A binder to this site on the phosphopantetheine-binding protein from uncultured Aquimarina sp. has to cover exposed aromatic and aliphatic side chains on short helices while accommodating the lysines and polar groups between them. Burying the greasy surface can cost the polar groups their water, so shape and hydrogen bonding have to work together. All structures here are modelled, and every effect on binding is a computed judgement of the interface, not a measurement.

Target sequence: QTDLEKALCDIWVSVLGIEQVGITDHFFKIGGNSILAMQLVHKISEQQSINIKVYDLFKFPTIKQLLEYTTKEESVEIPKLSERITPLSFSQQR

Starting antibody Fv: VH: QVQLVQSGAEVKKPGASVKVSCKASGYTFTDYIISWVRQAPGQGLEWMGWIKPADDFASYNQKLQGRVTMTTDTSTSTAYMELRSLRSDDTAVYYCAREESPFIPEGEYWGQGTLVTVSS VL: DIVMTQSPDSLAVSLGERATINCKSSQSLYFSNMNKNLLTWYQQKPGQPPKLLIYWASKRASGVPDRFSGSGSGTDFTLTISSLQAEDVAVYYCQSLFNLKLTFGQGTKLEIK

A model of the two together, with the target as the first chain:
Amino acid sequence: QTDLEKALCDIWVSVLGIEQVGITDHFFKIGGNSILAMQLVHKISEQQSINIKVYDLFKFPTIKQLLEYTTKEESVEIPKLSERITPLSFSQQR
Amino acid sequence: QVQLVQSGAEVKKPGASVKVSCKASGYTFTDYIISWVRQAPGQGLEWMGWIKPADDFASYNQKLQGRVTMTTDTSTSTAYMELRSLRSDDTAVYYCAREESPFIPEGEYWGQGTLVTVSS
Amino acid sequence: DIVMTQSPDSLAVSLGERATINCKSSQSLYFSNMNKNLLTWYQQKPGQPPKLLIYWASKRASGVPDRFSGSGSGTDFTLTISSLQAEDVAVYYCQSLFNLKLTFGQGTKLEIK
Repeated sequence: QTDLEKALCDIWVSVLGIEQVGITDHFFKIGGNSILAMQLVHKISEQQSINIKVYDLFKFPTIKQLLEYTTKEESVEIPKLSERITPLSFSQQR
Repeated sequence: QVQLVQSGAEVKKPGASVKVSCKASGYTFTDYIISWVRQAPGQGLEWMGWIKPADDFASYNQKLQGRVTMTTDTSTSTAYMELRSLRSDDTAVYYCAREESPFIPEGEYWGQGTLVTVSS
Repeated sequence: DIVMTQSPDSLAVSLGERATINCKSSQSLYFSNMNKNLLTWYQQKPGQPPKLLIYWASKRASGVPDRFSGSGSGTDFTLTISSLQAEDVAVYYCQSLFNLKLTFGQGTKLEIK
């Protein structure tokens, strides 16, 4: 279990108010809802700098699934950051 | 072609249960949710719940709590809705519908509807 | 538990004229995570299942004619048919998504005057 997995488990526990969670536990089946999901994605962005939407959590409701999605999304999305960044940071690193 | 085919009409007595099936074809069953909606004669639409076949997570109308169970069988691409403790005001046409998700209702297809009549 | 109220319950509009249907929710439908209002409009013709018209308050579904438009935000929403056609005779329903639950309004019957 990676440090990131442990951190996300802690966020799950904090948001859901439960004792512990595994990386295969389904957020919505163990007490999550849309309001708690918004809190969850906010904490993930704030604490881990990972930006996900509630819709992504609906599609990928476990920590394991979500990390697999975000890892794949980040490797695909790296070139797309250049679309909003000036030549200083991205367009000069082709 | 996407198609949702529902089981045939049913006549039930008060206190019984009914289980309506919705057989899906023409798409990957686990990629979409199935929503159940009913309509009493001459009345508006009432959402009953939806189920996500990929993981069996479901959301239900609170008014029907305790009486409705939604299930799926991914091996036959079939969704089921069971309504228990039937009353005369459960007489309605029951629809299943496919949607991409509760957040994105695109990809919508409806079954033909199933009339359930509850009478003594 | 959210309440969806449509107005009017029924209306009659002459062919080619504008029809306006209102929908009010008891809770804001703005979902900040998606930056969308989770409000959907359906059309139901006699003897048929409903048909999706508009979602996210203002986005027309595929194949829906340009004369249909949706507007509004928060708790107040409007469906507009800019030039009524004969085939638009139907009952129109708004529907909310709130906390993973869907709720229909009571419906608005639209007829030709």

Numbering is sequential along each chain. H: and L: mark the antibody's heavy and light chains, and residues without a prefix belong to the target. In the starting model, CDR-H2 and CDR-H3 surround Phe58, with CDR-H2 also reaching His26, Phe28 and Lys29, and CDR-H3 reaching Tyr55. CDR-L1 meets Met38, Lys53 and Val54, while CDR-L3 meets Phe28 and Ser34. Each candidate is compared with the parent sequence, the best design up to that point.

H:Phe103Leu, in CDR-H3, is predicted to be severely damaging. The original ring lies against both Tyr55 and Phe58, and with leucine the model finds no reliable binding arrangement. Leucine is still hydrophobic, which suggests that this spot needs the breadth or flatness of a ring.

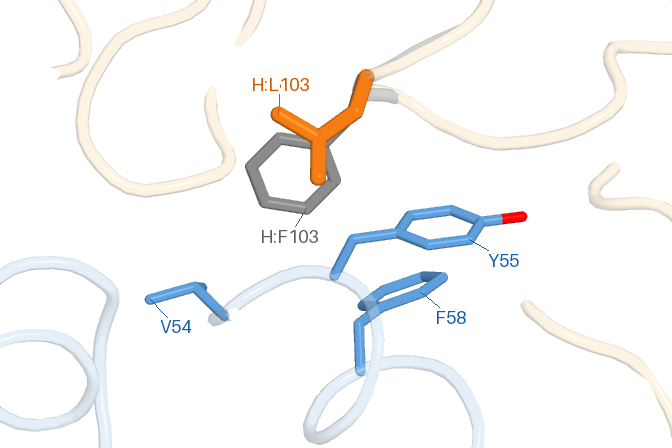
H:Phe103Leu beside Val54, Tyr55 and Phe58, with the old side chain gray, the new one orange and target residues blue. The close-ups each come from a single predicted structure, whose polar contacts are dashed; the discussion ignores those that don't recur across predictions.

H:Lys52Phe/H:Pro102Ala/H:Ile104Glu/L:Phe31Gln ranks far lower and yields no dependable complex. In the parent sequence, H:Lys52 hydrogen-bonds to the Phe58 backbone, H:Pro102 rests on Phe58, H:Ile104 on Tyr55, and L:Phe31 on Met38 and Val54. Removing a donor while making hydrophobic contacts polar is plausibly costly, but no single mutation can be blamed.

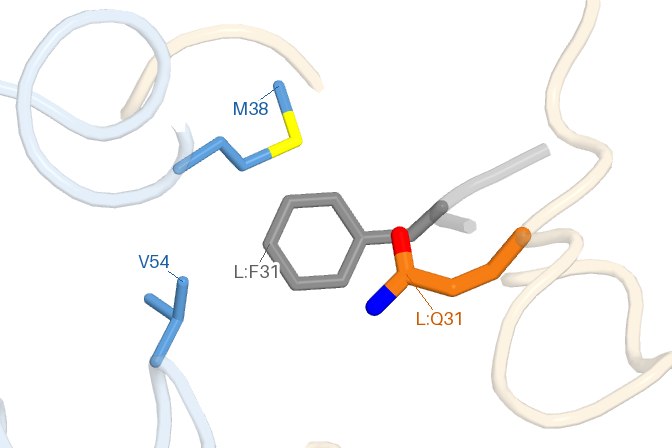
L:Phe31Gln with Met38 and Val54.

With L:Asn33Trp, the modelled interaction gets much weaker. This CDR-L1 asparagine fits against Lys53 and Val54, hydrogen-bonding to the Val54 backbone and, through its own backbone, to Lys53. The tryptophan variant cannot be placed with confidence, perhaps because an indole is too bulky for this close polar fit.

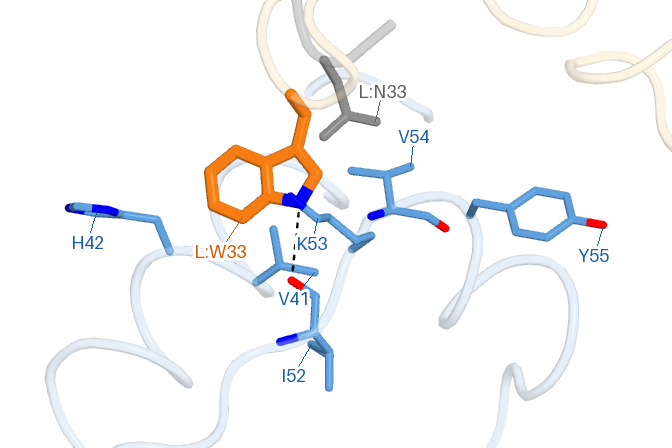
L:Asn33Trp among Val41, His42, Lys53, Val54 and Tyr55.

H:Phe57Leu is predicted to be tolerated, with no clear gain, so phenylalanine stays. In CDR-H2, the ring covers His26, Phe28 and Lys29. Leucine keeps His26 and Phe28 and exchanges Lys29 for Phe58, so aromaticity appears dispensable here.

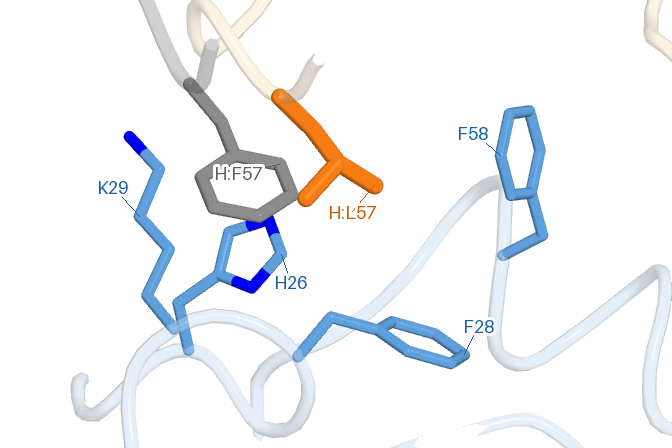
H:Phe57Leu with His26, Phe28, Lys29 and Phe58.

The candidate H:Asp55Phe/H:Ser101Asp/H:Ile104Phe/L:Leu100Phe is predicted to bind far more weakly. It removes the side chain that hydrogen-bonds to His26, puts a charge where H:Ser101 meets Phe58, and enlarges the residues facing Tyr55 and Phe28. No credible complex emerges, and the individual effects cannot be separated.

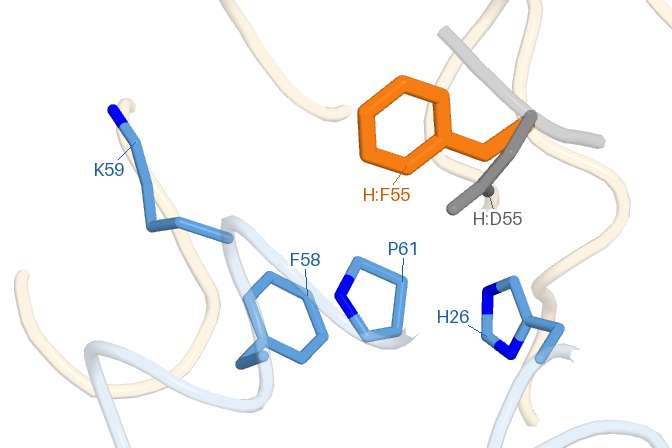
H:Asp55Phe near His26, Phe58, Lys59 and Pro61.

H:Phe57Ile ranks lower. Isoleucine keeps His26 and Phe28 but loses Lys29 without reaching Phe58 as leucine does. Elsewhere, H:Glu100 trades its hydrogen bond to Tyr55 for a salt bridge with Lys59, and L:Met34 comes against Tyr55. Since leucine is tolerated, the likely difficulty is isoleucine's branching close to the backbone.

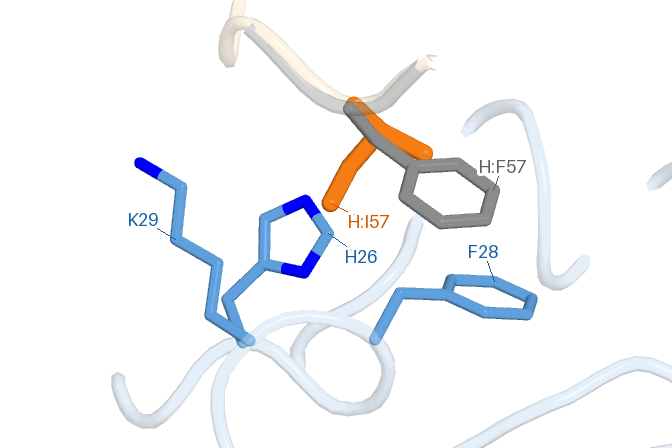
H:Phe57Ile with His26, Phe28 and Lys29.

L:Asn33Tyr is predicted to impair binding greatly. As with tryptophan, the asparagine's hydrogen-bonded fit against Lys53 and Val54 gives way to an uncertain placement. Both rings carry a polar group, yet neither seems able to stand in for a short side chain next to the target backbone.

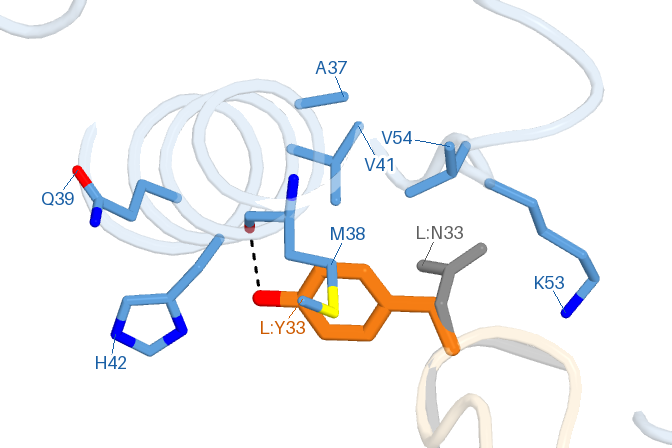
L:Asn33Tyr near Met38, Val41, His42, Lys53 and Val54.

L:Leu100Phe is predicted to bind more tightly and becomes the parent sequence. At this CDR-L3 position, leucine reaches only Phe28, whereas phenylalanine spans Phe28 and Phe58, probably filling out an aromatic cluster. The same mutation was part of the low-ranking set containing H:Asp55Phe, which shows how a combination can conceal a useful change.

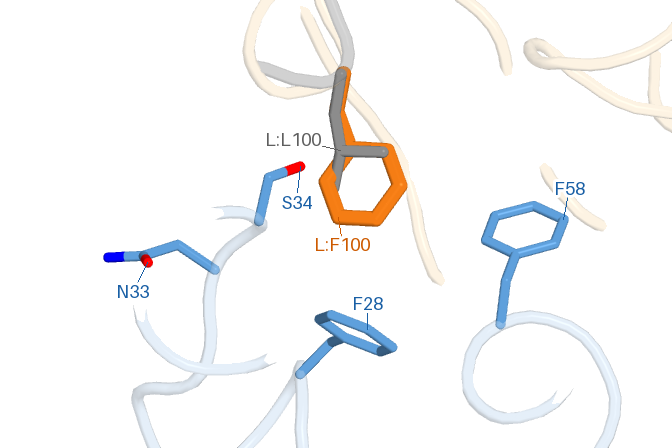
L:Leu100Phe with Phe28, Asn33, Ser34 and Phe58.

H:Ile104Asn/L:Phe31Met/L:Asn99Asp/L:Phe100Leu ranks about level with the parent sequence and is not kept. The antibody shifts on the target. H:Asn104 lets go of Tyr55, L:Met31 holds Met38 and Val54, and L:Leu100 gives up Phe58. L:Asp99 only grazes Asn33 and Ser34, where asparagine had hydrogen-bonded to the Ser34 backbone. The contacts do not explain why these losses cost so little.

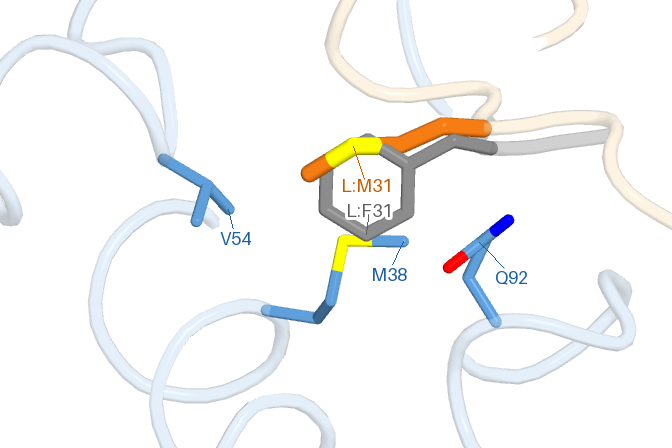
L:Phe31Met with Met38, Val54 and Gln92.

For H:Asp55Gln/H:Ser101Trp/L:Trp56Met/L:Asn99Thr, the modelled interaction gets far weaker, with no trustworthy placement. The set alters the hydrogen-bonding partners of His26 and Ser34 and puts a large ring in place of the serine beside Phe58, while L:Trp56 in CDR-L2 has no stable target contact to lose. Crowding or broken hydrogen bonds could each be responsible.

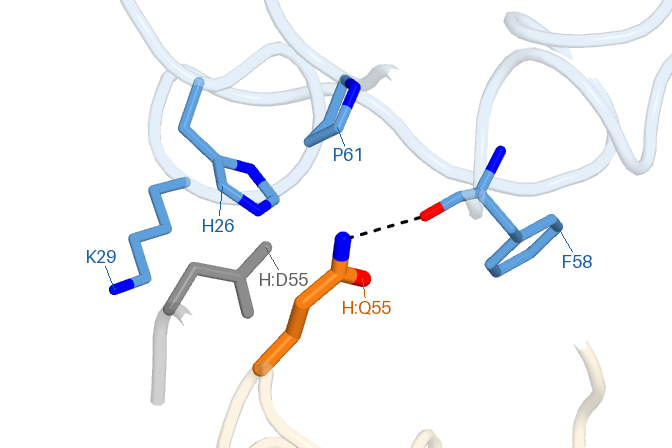
H:Asp55Gln near His26, Lys29, Phe58 and Pro61.

L:Asn33Asp is predicted to be advantageous and is carried forward. Aspartate preserves the packing on Lys53 and Val54 and the hydrogen bond to the Val54 backbone. Its own backbone also regains the bond to Lys53, seen at the start but absent from the parent's model. Unlike the aromatic replacements, it keeps asparagine's size, and its charge may suit the nearby lysine, although no salt bridge is modelled.

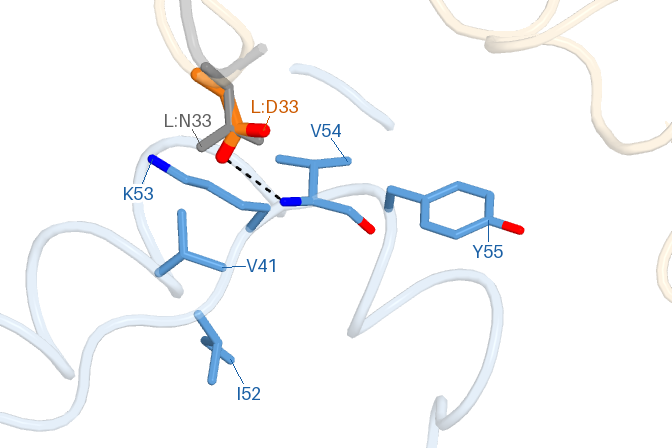
L:Asn33Asp among Val41, Ile52, Lys53, Val54 and Tyr55.

L:Phe31Met on its own leaves predicted binding essentially unchanged, and the parent sequence stands. Methionine covers Met38 and Val54 just as the ring does, suggesting that a flexible hydrophobic chain is enough for this aliphatic patch.

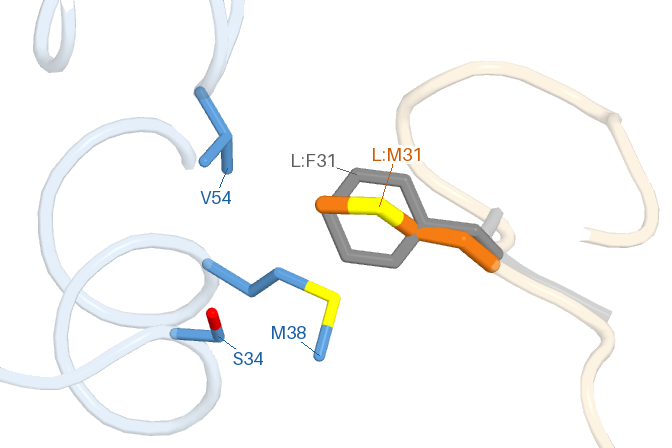
L:Phe31Met with Ser34, Met38 and Val54.

H:Phe57Tyr/L:Phe31Asp/L:Asp33Asn/L:Phe100Leu ranks far lower. H:Tyr57 keeps His26 and Phe28 and touches Lys29 instead of Phe58. L:Asp31 leaves the Met38 and Val54 patch, L:Asn33 gains Val41 but drops the bond to Lys53, and L:Leu100 retains only Phe28. L:Asn99 also loses its bond to Ser34. Undoing two favorable mutations while facing a hydrophobic patch with a charge plausibly adds up, though the share of each is unknown.

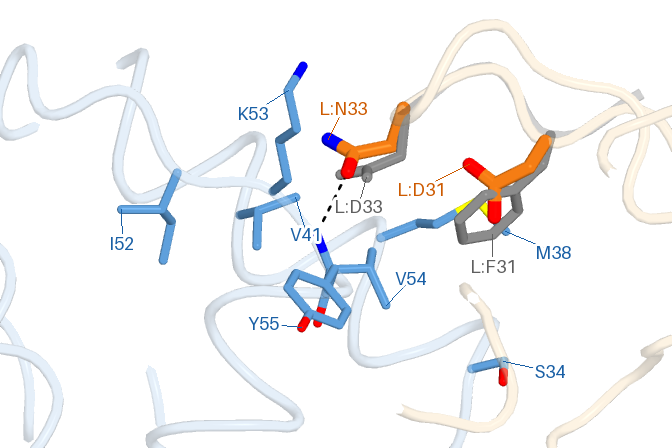
L:Asp33Asn and L:Phe31Asp near Met38, Val41, Lys53, Val54 and Tyr55.

H:Lys52Arg is predicted to bind more weakly. In CDR-H2, arginine repeats lysine's packing on Phe58 and its hydrogen bond to that residue's backbone, so the differences lie elsewhere. H:Ile33 loses Phe58, H:Glu100 loses its bond to Tyr55, and L:Phe31 loses Met38. New hydrogen bonds from L:Asp33 to the Tyr55 backbone and from L:Asn99 to Ser34 apparently do not compensate. The larger guanidinium group may nudge the whole interface.

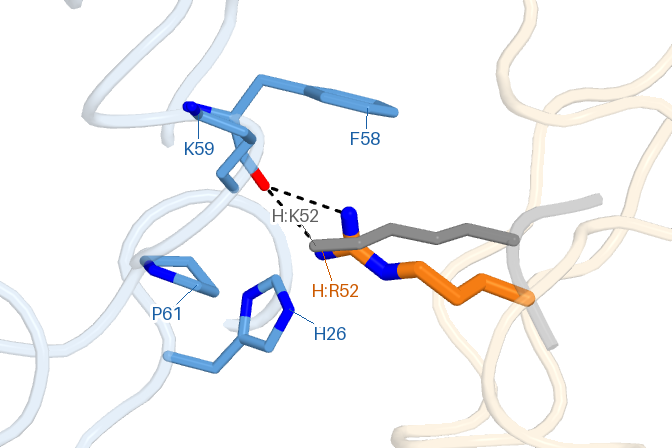
H:Lys52Arg with His26, Phe58, Lys59 and Pro61.

L:Tyr30Phe/L:Phe31Met/L:Asn99Asp/L:Leu102Phe is predicted to improve binding and becomes the parent sequence. L:Asp99 keeps the hydrogen bond to the Ser34 backbone, adds one to its side chain and rests against Ile35, which L:Phe98 now also contacts. L:Met31 still covers Met38 and Val54, and H:Phe57 moves from Phe58 to Lys29. Positions L:30 and L:102 make no lasting target contact before or after. The closer fit around Ser34 is an appealing explanation, but L:Asn99Asp is not tested alone and barely engages there in the earlier combination.

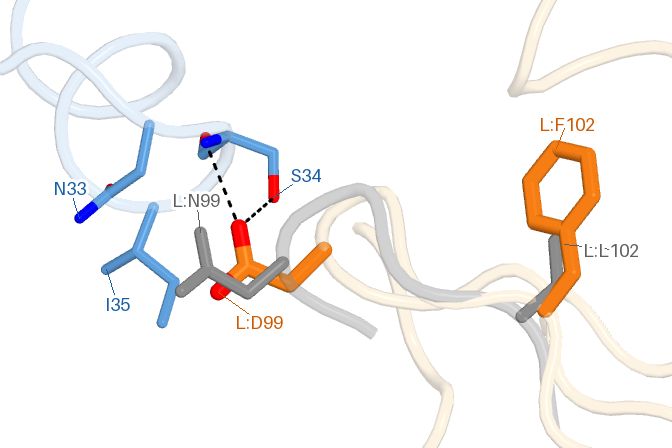
L:Asn99Asp and L:Leu102Phe with the target's Asn33, Ser34 and Ile35.

H:Asp56Gly is predicted to be neutral and is not adopted. Both aspartate and glycine only brush Lys29, so this CDR-H2 side chain seems to contribute little despite the opposite charge nearby.

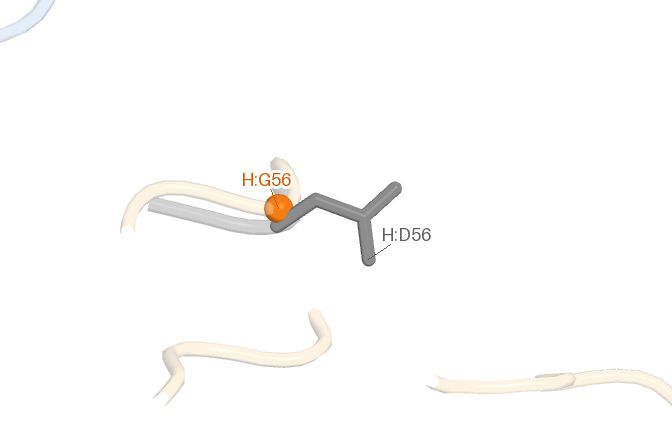
H:Asp56Gly, with no target residue close enough to be drawn.

The best design overall carries L:Tyr30Phe/L:Phe31Met/L:Asn33Asp/L:Asn99Asp/L:Leu100Phe/L:Leu102Phe with the heavy chain unchanged. It ranks far higher than the starting antibody, and its interface is modelled with confidence.

Its sequence: VH: QVQLVQSGAEVKKPGASVKVSCKASGYTFTDYIISWVRQAPGQGLEWMGWIKPADDFASYNQKLQGRVTMTTDTSTSTAYMELRSLRSDDTAVYYCAREESPFIPEGEYWGQGTLVTVSS VL: DIVMTQSPDSLAVSLGERATINCKSSQSLFMSDMNKNLLTWYQQKPGQPPKLLIYWASKRASGVPDRFSGSGSGTDFTLTISSLQAEDVAVYYCQSLFDFKFTFGQGTKLEIK

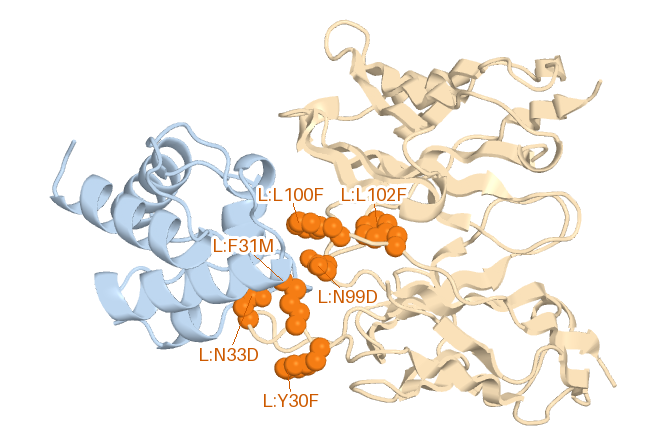
The whole final complex, with the target pale blue, the binder pale orange and side chains that differ from the start as orange spheres.

The predictions favor a binder that encloses Phe58 and its neighbors Tyr55 and Phe28 with aromatic rings. The clearest evidence is for phenylalanine at H:103 and L:100, where leucine does less well, with H:Ile33, H:Trp50 and H:Pro102 completing the packing around Phe58. Hydrophobic contact is more forgiving at H:57, where phenylalanine or leucine serves, and at L:31, where phenylalanine or methionine covers Met38 and Val54.

Around this core, the models favor closely fitted polar side chains: aspartate at L:33 against Lys53 and the Val54 backbone, lysine at H:52 for the Phe58 backbone and, more tentatively, aspartate at L:99 for Ser34. The best design also retains the hydrogen bonds from H:Asp55 to His26 and from H:Glu100 to Tyr55, though neither residue is mutated alone. The predictions argue against large rings at L:33, leucine at H:103, isoleucine at H:57 and arginine at H:52. Polar or charged residues at L:31 also look risky, on the weaker evidence of combined mutations.